# Mutating a nanobody against a bacterial four-helix bundle protein

Target sequence: MTELVPMDGHGTHHMAMAPRRRRNLLHQLDVYRCALQLYQAVRRIVSYFPRGEADLRSQMRRASRSVPFNIGEGVGKRGNARAASYEIALGETKEIIVALDCVEIDKLAPFEEVIAAQDLADRCAAMLTKLIGSVDRGRTP

Starting nanobody sequence: QVQLQESGGGLVQAGGSLRLSCAASGNTFSYWAMGWYRQAPGKEREFVAAISYNGRTKYADSVKGRFTISRDNAKNTVYLQMNSLKPEDTAVYYCASFPVKYWGQGTQVTVSS

This is the structural model for those sequences.
Amino acid sequence: MTELVPMDGHGTHHMAMAPRRRRNLLHQLDVYRCALQLYQAVRRIVSYFPRGEADLRSQMRRASRSVPFNIGEGVGKRGNARAASYEIALGETKEIIVALDCVEIDKLAPFEEVIAAQDLADRCAAMLTKLIGSVDRGRTP
Amino acid sequence: QVQLQESGGGLVQAGGSLRLSCAASGNTFSYWAMGWYRQAPGKEREFVAAISYNGRTKYADSVKGRFTISRDNAKNTVYLQMNSLKPEDTAVYYCASFPVKYWGQGTQVTVSS
């Protein structure tokens, strides 16, 4: 089956915390939105894996969930505790970057899907790096 | 959210060239990978070419050396330069985005002998 039109309920609808109006500032953060897009991309990528790649599939699922989780935790903290949560999110994002390199080398998913996820992971890492630097200067993003 | 519009298809003689364009609206899309696919009557859709936001490319073996994919991020547009066209390149060509899949409506390319 081919997907010739935008999927109203495809992943994005299910991954959005709700299509309705949101009062939570977390959903307004670009880094959190990017992290959810990365999670969605990874979930689709691991669905292509053959059975012999269960360990890599599990590692990538865990890491991709951990990124938005730690961003959410960091938003509720201040100072060093906030930075520590963002640093964990950054580390998990870098783990995903490494895993995507392995996926590309081993050709475990379509090239176009892998490079899109790599671009998202790079963007997420860049935003997290900026957020960590912002906290170090004493300003909360 | 994201809309994709292909253009540049048409009728061309074998050996000729065409340049397809895919304009994206919705901006978030321009940070993602883009691809071209094609579907001939009675056949399944097949991959033609893809390009990442950062310019990495891949081509189907059947088009390597003849087709070039490129992008202009300032215009949110992806191009497919098709040279040395063959009748077997005849198909509806579709632009697609990744990882969130949006599809254009397609543009017909017909290559005559």

The site we examined was a mostly helical surface of the target, mixing charged and hydrophobic residues, together with part of its N-terminal segment. Both chains are numbered sequentially, not by an antibody scheme. Every structure and change in binding here was computed; none was measured.

Each variant was compared with the template, the best design up to that point. The starting nanobody had no reliably predicted pose.

## 1. K101→R

K101→R, in CDR3, likely favored complex formation and became the template. A pose emerged with the arginine salt-bridged to target E113, although close to the positive R44. Lysine is also positive, so arginine's reach and broader hydrogen-bonding group may have made the difference.

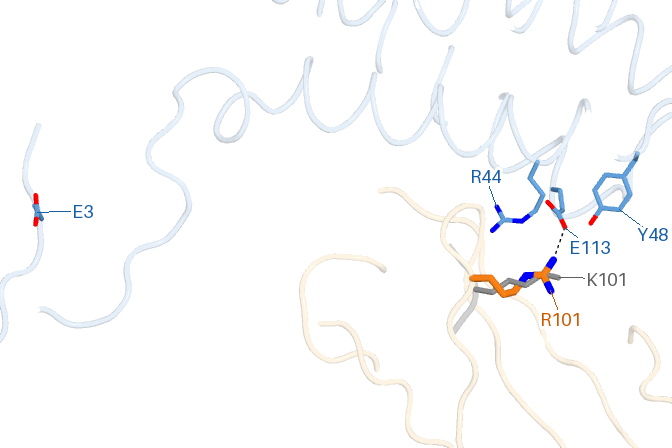
K101→R near target R44 and E113, with the old side chain gray, the new one orange and target residues blue. Throughout, dashed lines are the polar contacts of just the one model drawn; the description keeps to bonds found in a majority of the models.

## 2. Y31→L and P99→A

Y31→L in CDR1 with P99→A in CDR3 seemed not to matter for predicted binding, so the template stayed. Position 31 left target R123. Proline had rested against target A41 and L120, whereas alanine only grazed Q37, R44 and A116. The pose shifted, with contacts gained and lost elsewhere that may have balanced.

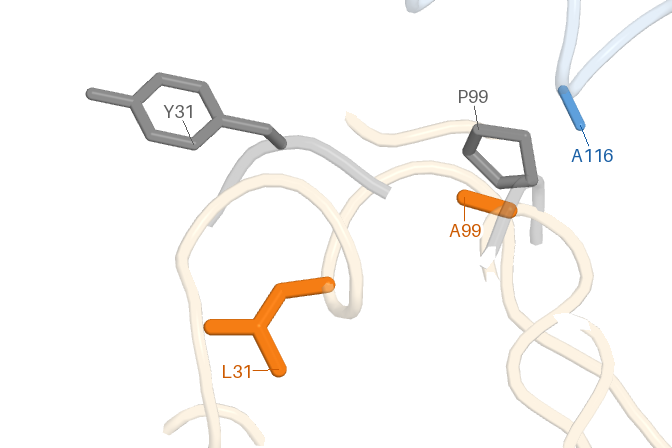
Y31→L and P99→A with target A116, the old binder overlaid on the new pose.

## 3. Y53→F and K58→N

Next came Y53→F and K58→N in CDR2, predicted to be equivalent to the template and not kept. Position 53 retained its backbone hydrogen bond to target D119, which needs no tyrosine hydroxyl. Asparagine lay against target F111 as lysine had.

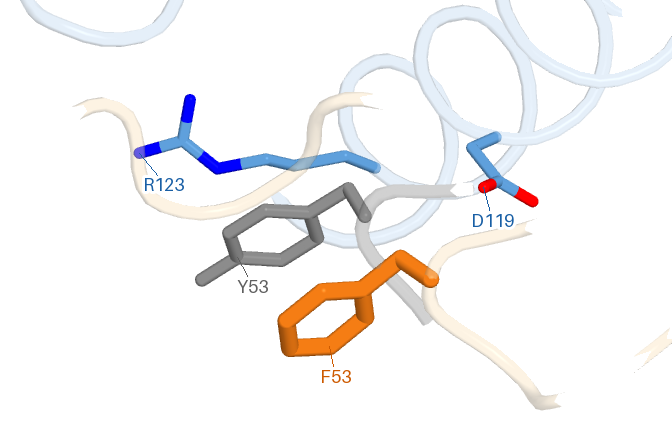
Y53→F with target D119 and R123.

## 4. F98→L

Binding was modelled for F98→L in CDR3, which hurt it, and the template stayed. The ring had lain against target E112 and E113; with leucine, no dependable pose remained. A broad, flat side chain may cover the glutamates' carbon stems better.

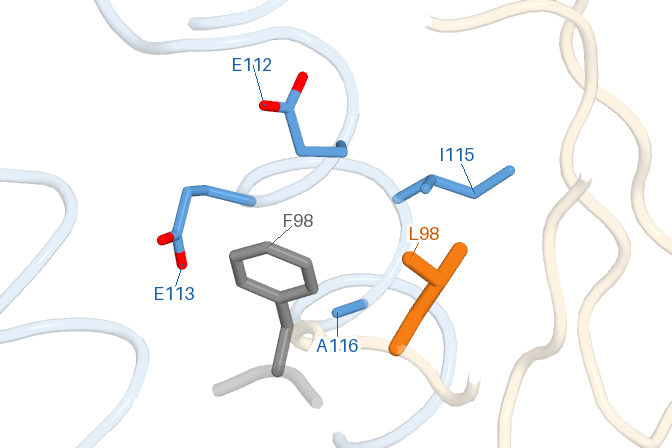
F98→L with target E112, E113, I115 and A116.

## 5. Y31→N and Y53→E

The form carrying Y31→N and Y53→E performed far worse than the template in prediction, losing any clear pose. The tyrosines had contacted target R123 and D119, respectively. Glutamate beside D119 could be repelled, but neither mutation was tested alone.

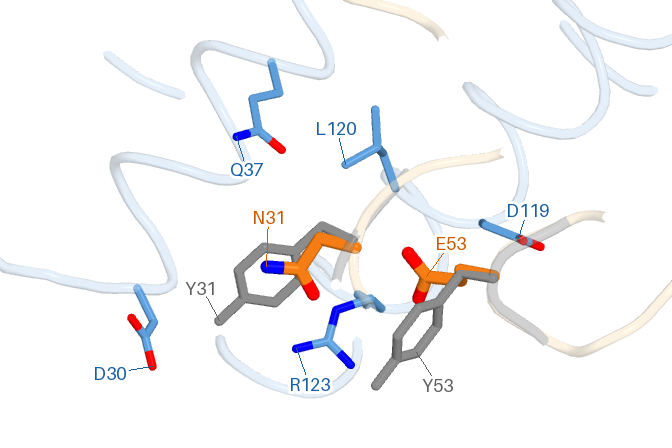
Y31→N and Y53→E overlaid on the earlier pose, with target D30, Q37, D119, L120 and R123.

## 6. P99→V

P99→V likely favored complex formation by a large margin and joined the template. Valine sat against target A116 and L120, where proline had met A41 and L120. As the pose shifted, binder W32 settled onto target C34, L120 and R123, while binder Y31 left R123. A branched hydrophobic side chain plausibly fitted this nonpolar patch better than proline or tiny alanine.

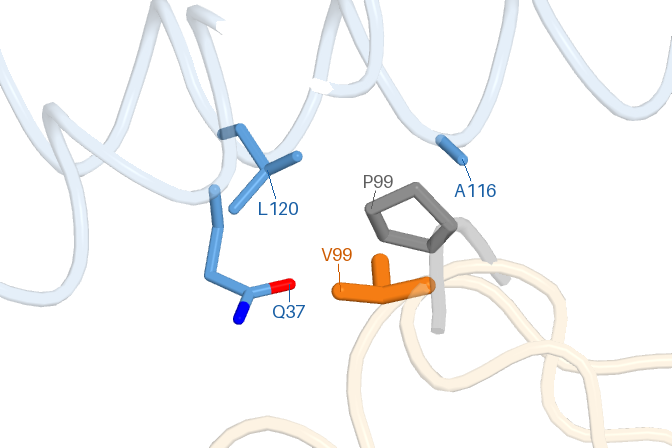
P99→V with target Q37, A116 and L120, the old binder overlaid on the new pose.

## 7. F29→L

F29→L, in CDR1, seemed not to affect predicted binding and was not kept. Phenylalanine had covered target R33, C34, Q37 and L120; leucine only brushed Q37. The pose moved, and new contacts between the binder's N-terminus and target M7, T12 and H13 may have compensated.

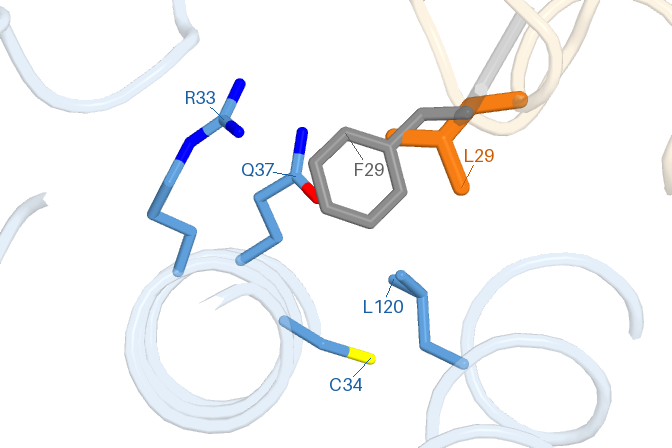
F29→L with target R33, C34, Q37 and L120.

## 8. R101→D

Compared with the template, R101→D came out far worse in prediction and was dropped. Arginine had leaned on target R44 and paired with E113; aspartate left no trustworthy pose. Although a negative charge might suit R44, this short side chain probably lost the packing and repelled E113.

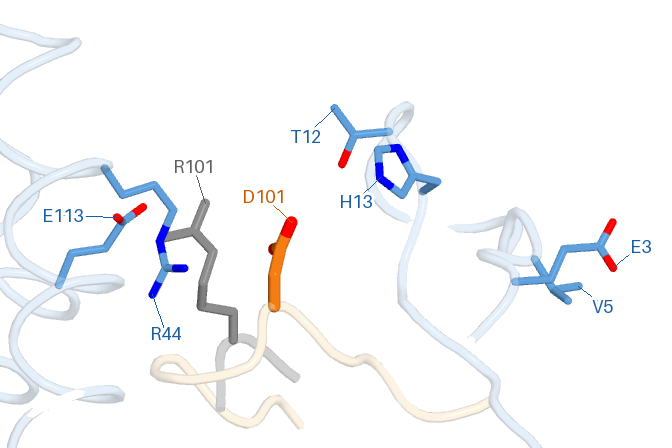
R101→D with target residues including R44 and E113.

## 9. Y31→L

Binding was modelled for Y31→L, now alone and on the V99 template, which helped it, and the mutation was kept. Neither side chain touched the target consistently, so direct contacts did not explain the gain. The pose shifted, bringing binder V2 and L4 against the target's N-terminus, so the effect may have been indirect.

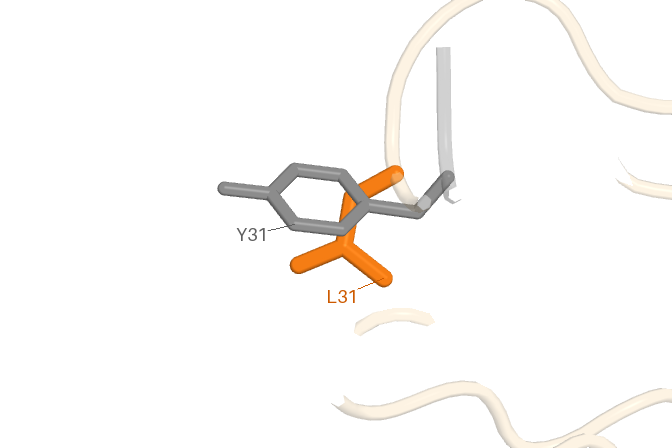
Y31→L, with no target residue close enough to be drawn.

## 10. R56→K and R101→M

The form with R56→K in CDR2 and R101→M was predicted to perform worse than the template and was set aside. Lysine preserved the salt bridge to target E104 and added contacts with I115 and Q118. Methionine touched target R44 and E113, but the E113 salt bridge and the contacts with M7 disappeared. That makes position 101 the likelier cause, though it was not isolated.

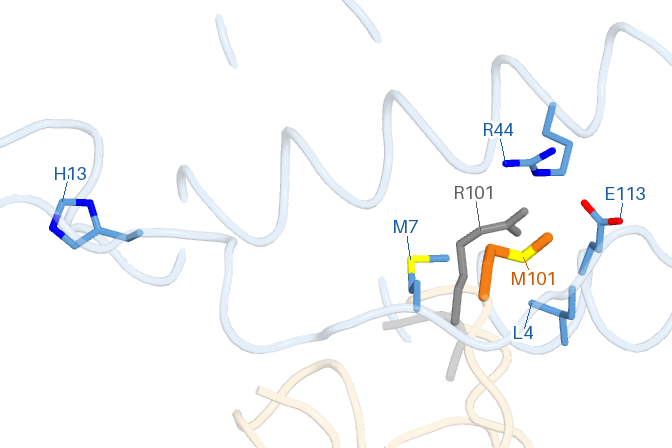
R101→M with target residues including M7, R44 and E113.

## 11. F98→I

F98→I likely disfavored complex formation strongly, and the template stayed. Phenylalanine had contacted target M7 and E112. Isoleucine met E112 and E113 and made a backbone hydrogen bond to R44, but left M7. The pose shifted and contacts between the two N-termini were lost, suggesting that the ring helped seat the binder.

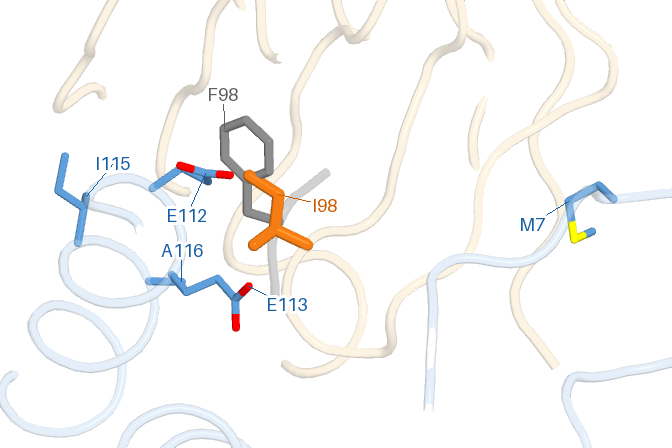
F98→I with target M7, E112, E113, I115 and A116.

## 12. Y59→F and F98→L

Y59→F in CDR2 with F98→L seemed to hurt predicted binding and was not kept. Either ring at 59 only skimmed target F111. Leucine at 98 gave up the packing on target M7 and E112 for glancing contacts with E112, I115 and A116. Given the earlier results at 98, it was the probable cause.

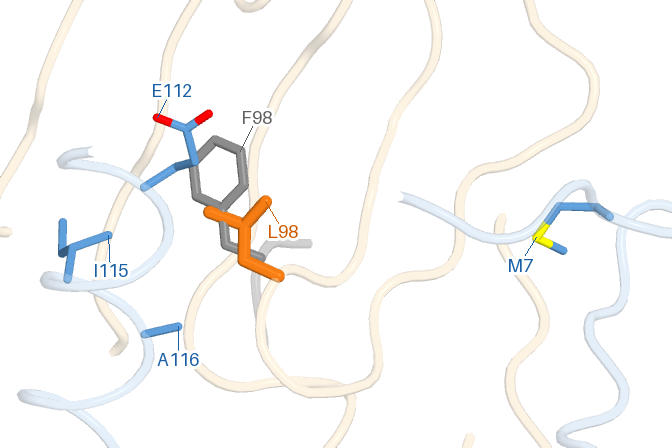
F98→L with target M7, E112, I115 and A116.

## 13. R56→P

Relative to the template, R56→P was predicted to be far worse and was dropped. The salt bridge to target E104 vanished, and proline made no lasting contact. Unlike lysine, proline cannot supply that charge, and it may also have distorted CDR2.

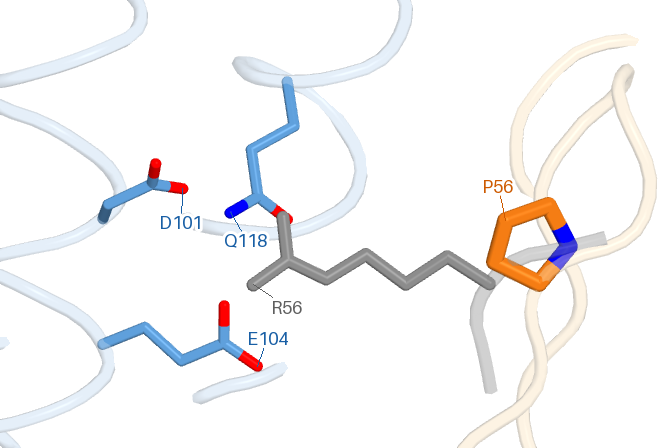
R56→P with target D101, E104 and Q118.

## 14. W32→L and K58→G

Binding was modelled for W32→L in CDR1 with K58→G, which together helped it, giving a new template. Leucine kept tryptophan's contacts with target D119 and L120 but not C34 and R123. Glycine gave up lysine's salt bridge to target E104 and scarcely reached F111. Meanwhile, binder A50 gained target F111 and E112, and binder F29 gained M127. Smaller side chains may have allowed closer seating, but neither mutation can be credited alone.

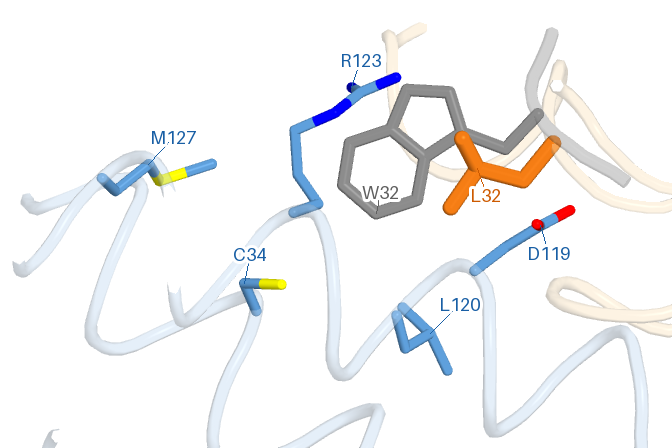
W32→L with target C34, D119, L120, R123 and M127.

## 15. Y102→Q

The Y102→Q form, altered in CDR3, was predicted to perform on a par with the template, which stayed. Tyrosine had rested on target L4; glutamine merely grazed M7. In the shifted pose, binder framework Y37 picked up target T2 and L4, perhaps covering the loss.

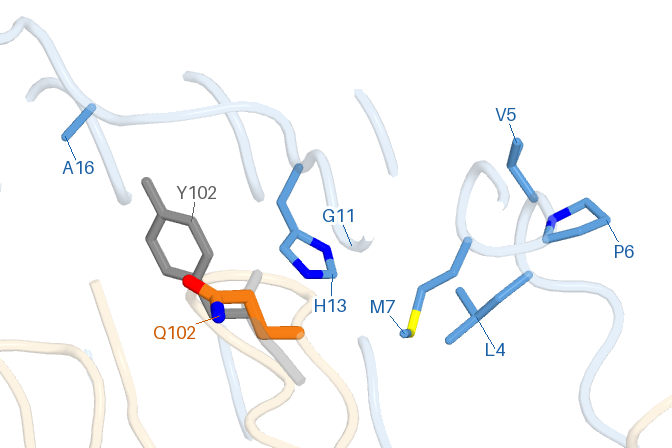
Y102→Q with target residues including L4 and M7.

## 16. Y53→S

Y53→S likely left complex formation unaffected and was not kept. The backbone hydrogen bond to target D119 survived a shift in pose, and serine added another hydrogen bond to it. The aromatic ring therefore appeared dispensable.

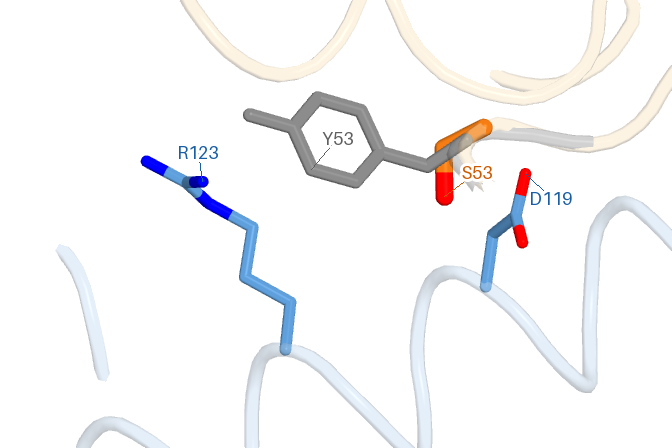
Y53→S with target D119 and R123.

## 17. S52→D

S52→D, in CDR2, seemed to hurt predicted binding badly and was dropped. Serine had sat against target I115. Aspartate lost that contact and placed a negative charge near target D119. Repulsion plausibly drove the shift in pose, which also cost binder F29 its contact with target M127 and binder A50 its contact with E112.

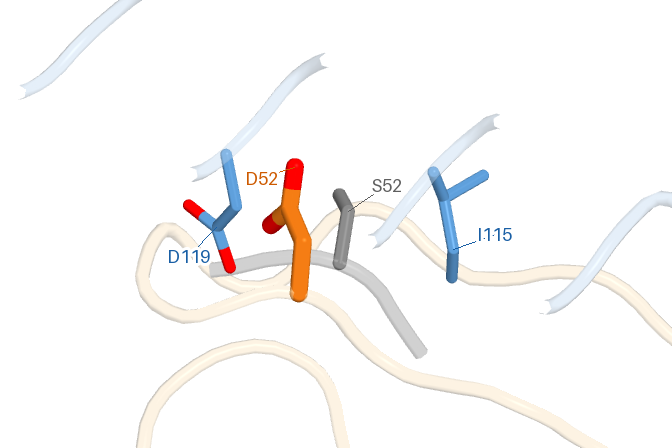
S52→D with target I115 and D119.

## What this target wants from a binder

The best design was variant 14, carrying Y31→L, W32→L, K58→G, P99→V and K101→R. It had a confident modelled interface and was predicted to bind far better than the start.

Final sequence: QVQLQESGGGLVQAGGSLRLSCAASGNTFSLLAMGWYRQAPGKEREFVAAISYNGRTGYADSVKGRFTISRDNAKNTVYLQMNSLKPEDTAVYYCASFVVRYWGQGTQVTVSS

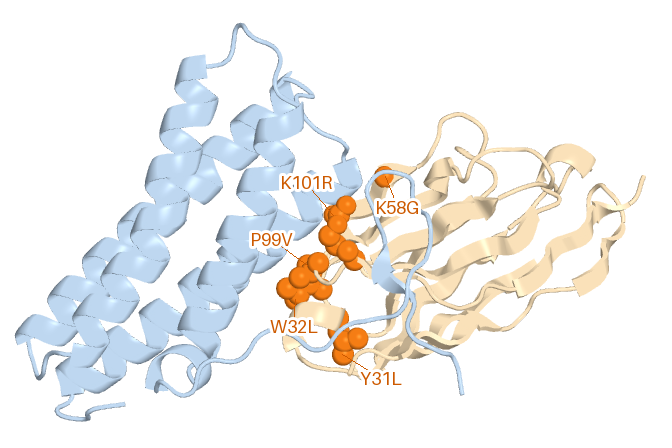
The final complex, with the target pale blue, the binder pale orange and side chains that differ from the start as orange spheres.

The predictions favored a hydrophobic center flanked by salt bridges. In the binder, that meant valine at 99 against target A116 and L120, and phenylalanine at 98 against target E112. It meant arginine at 101 for target E113, and a long positive side chain at 56 for target E104. Leucine was favored at 31, apparently indirectly, and leucine at 32 with glycine at 58 was favored as a pair.

Binder positions 33 and 53 held target D119 through their backbones, while framework residues Y37, R45, F47 and W103 extended the interface over target E112 and the N-terminal segment. Positions 29, 53 and 102 each tolerated losing an aromatic ring.

The predictions argued against leucine or isoleucine at 98, proline at 56, and acidic residues facing the target's own acids, clearly at 52 and 101 and possibly at 53.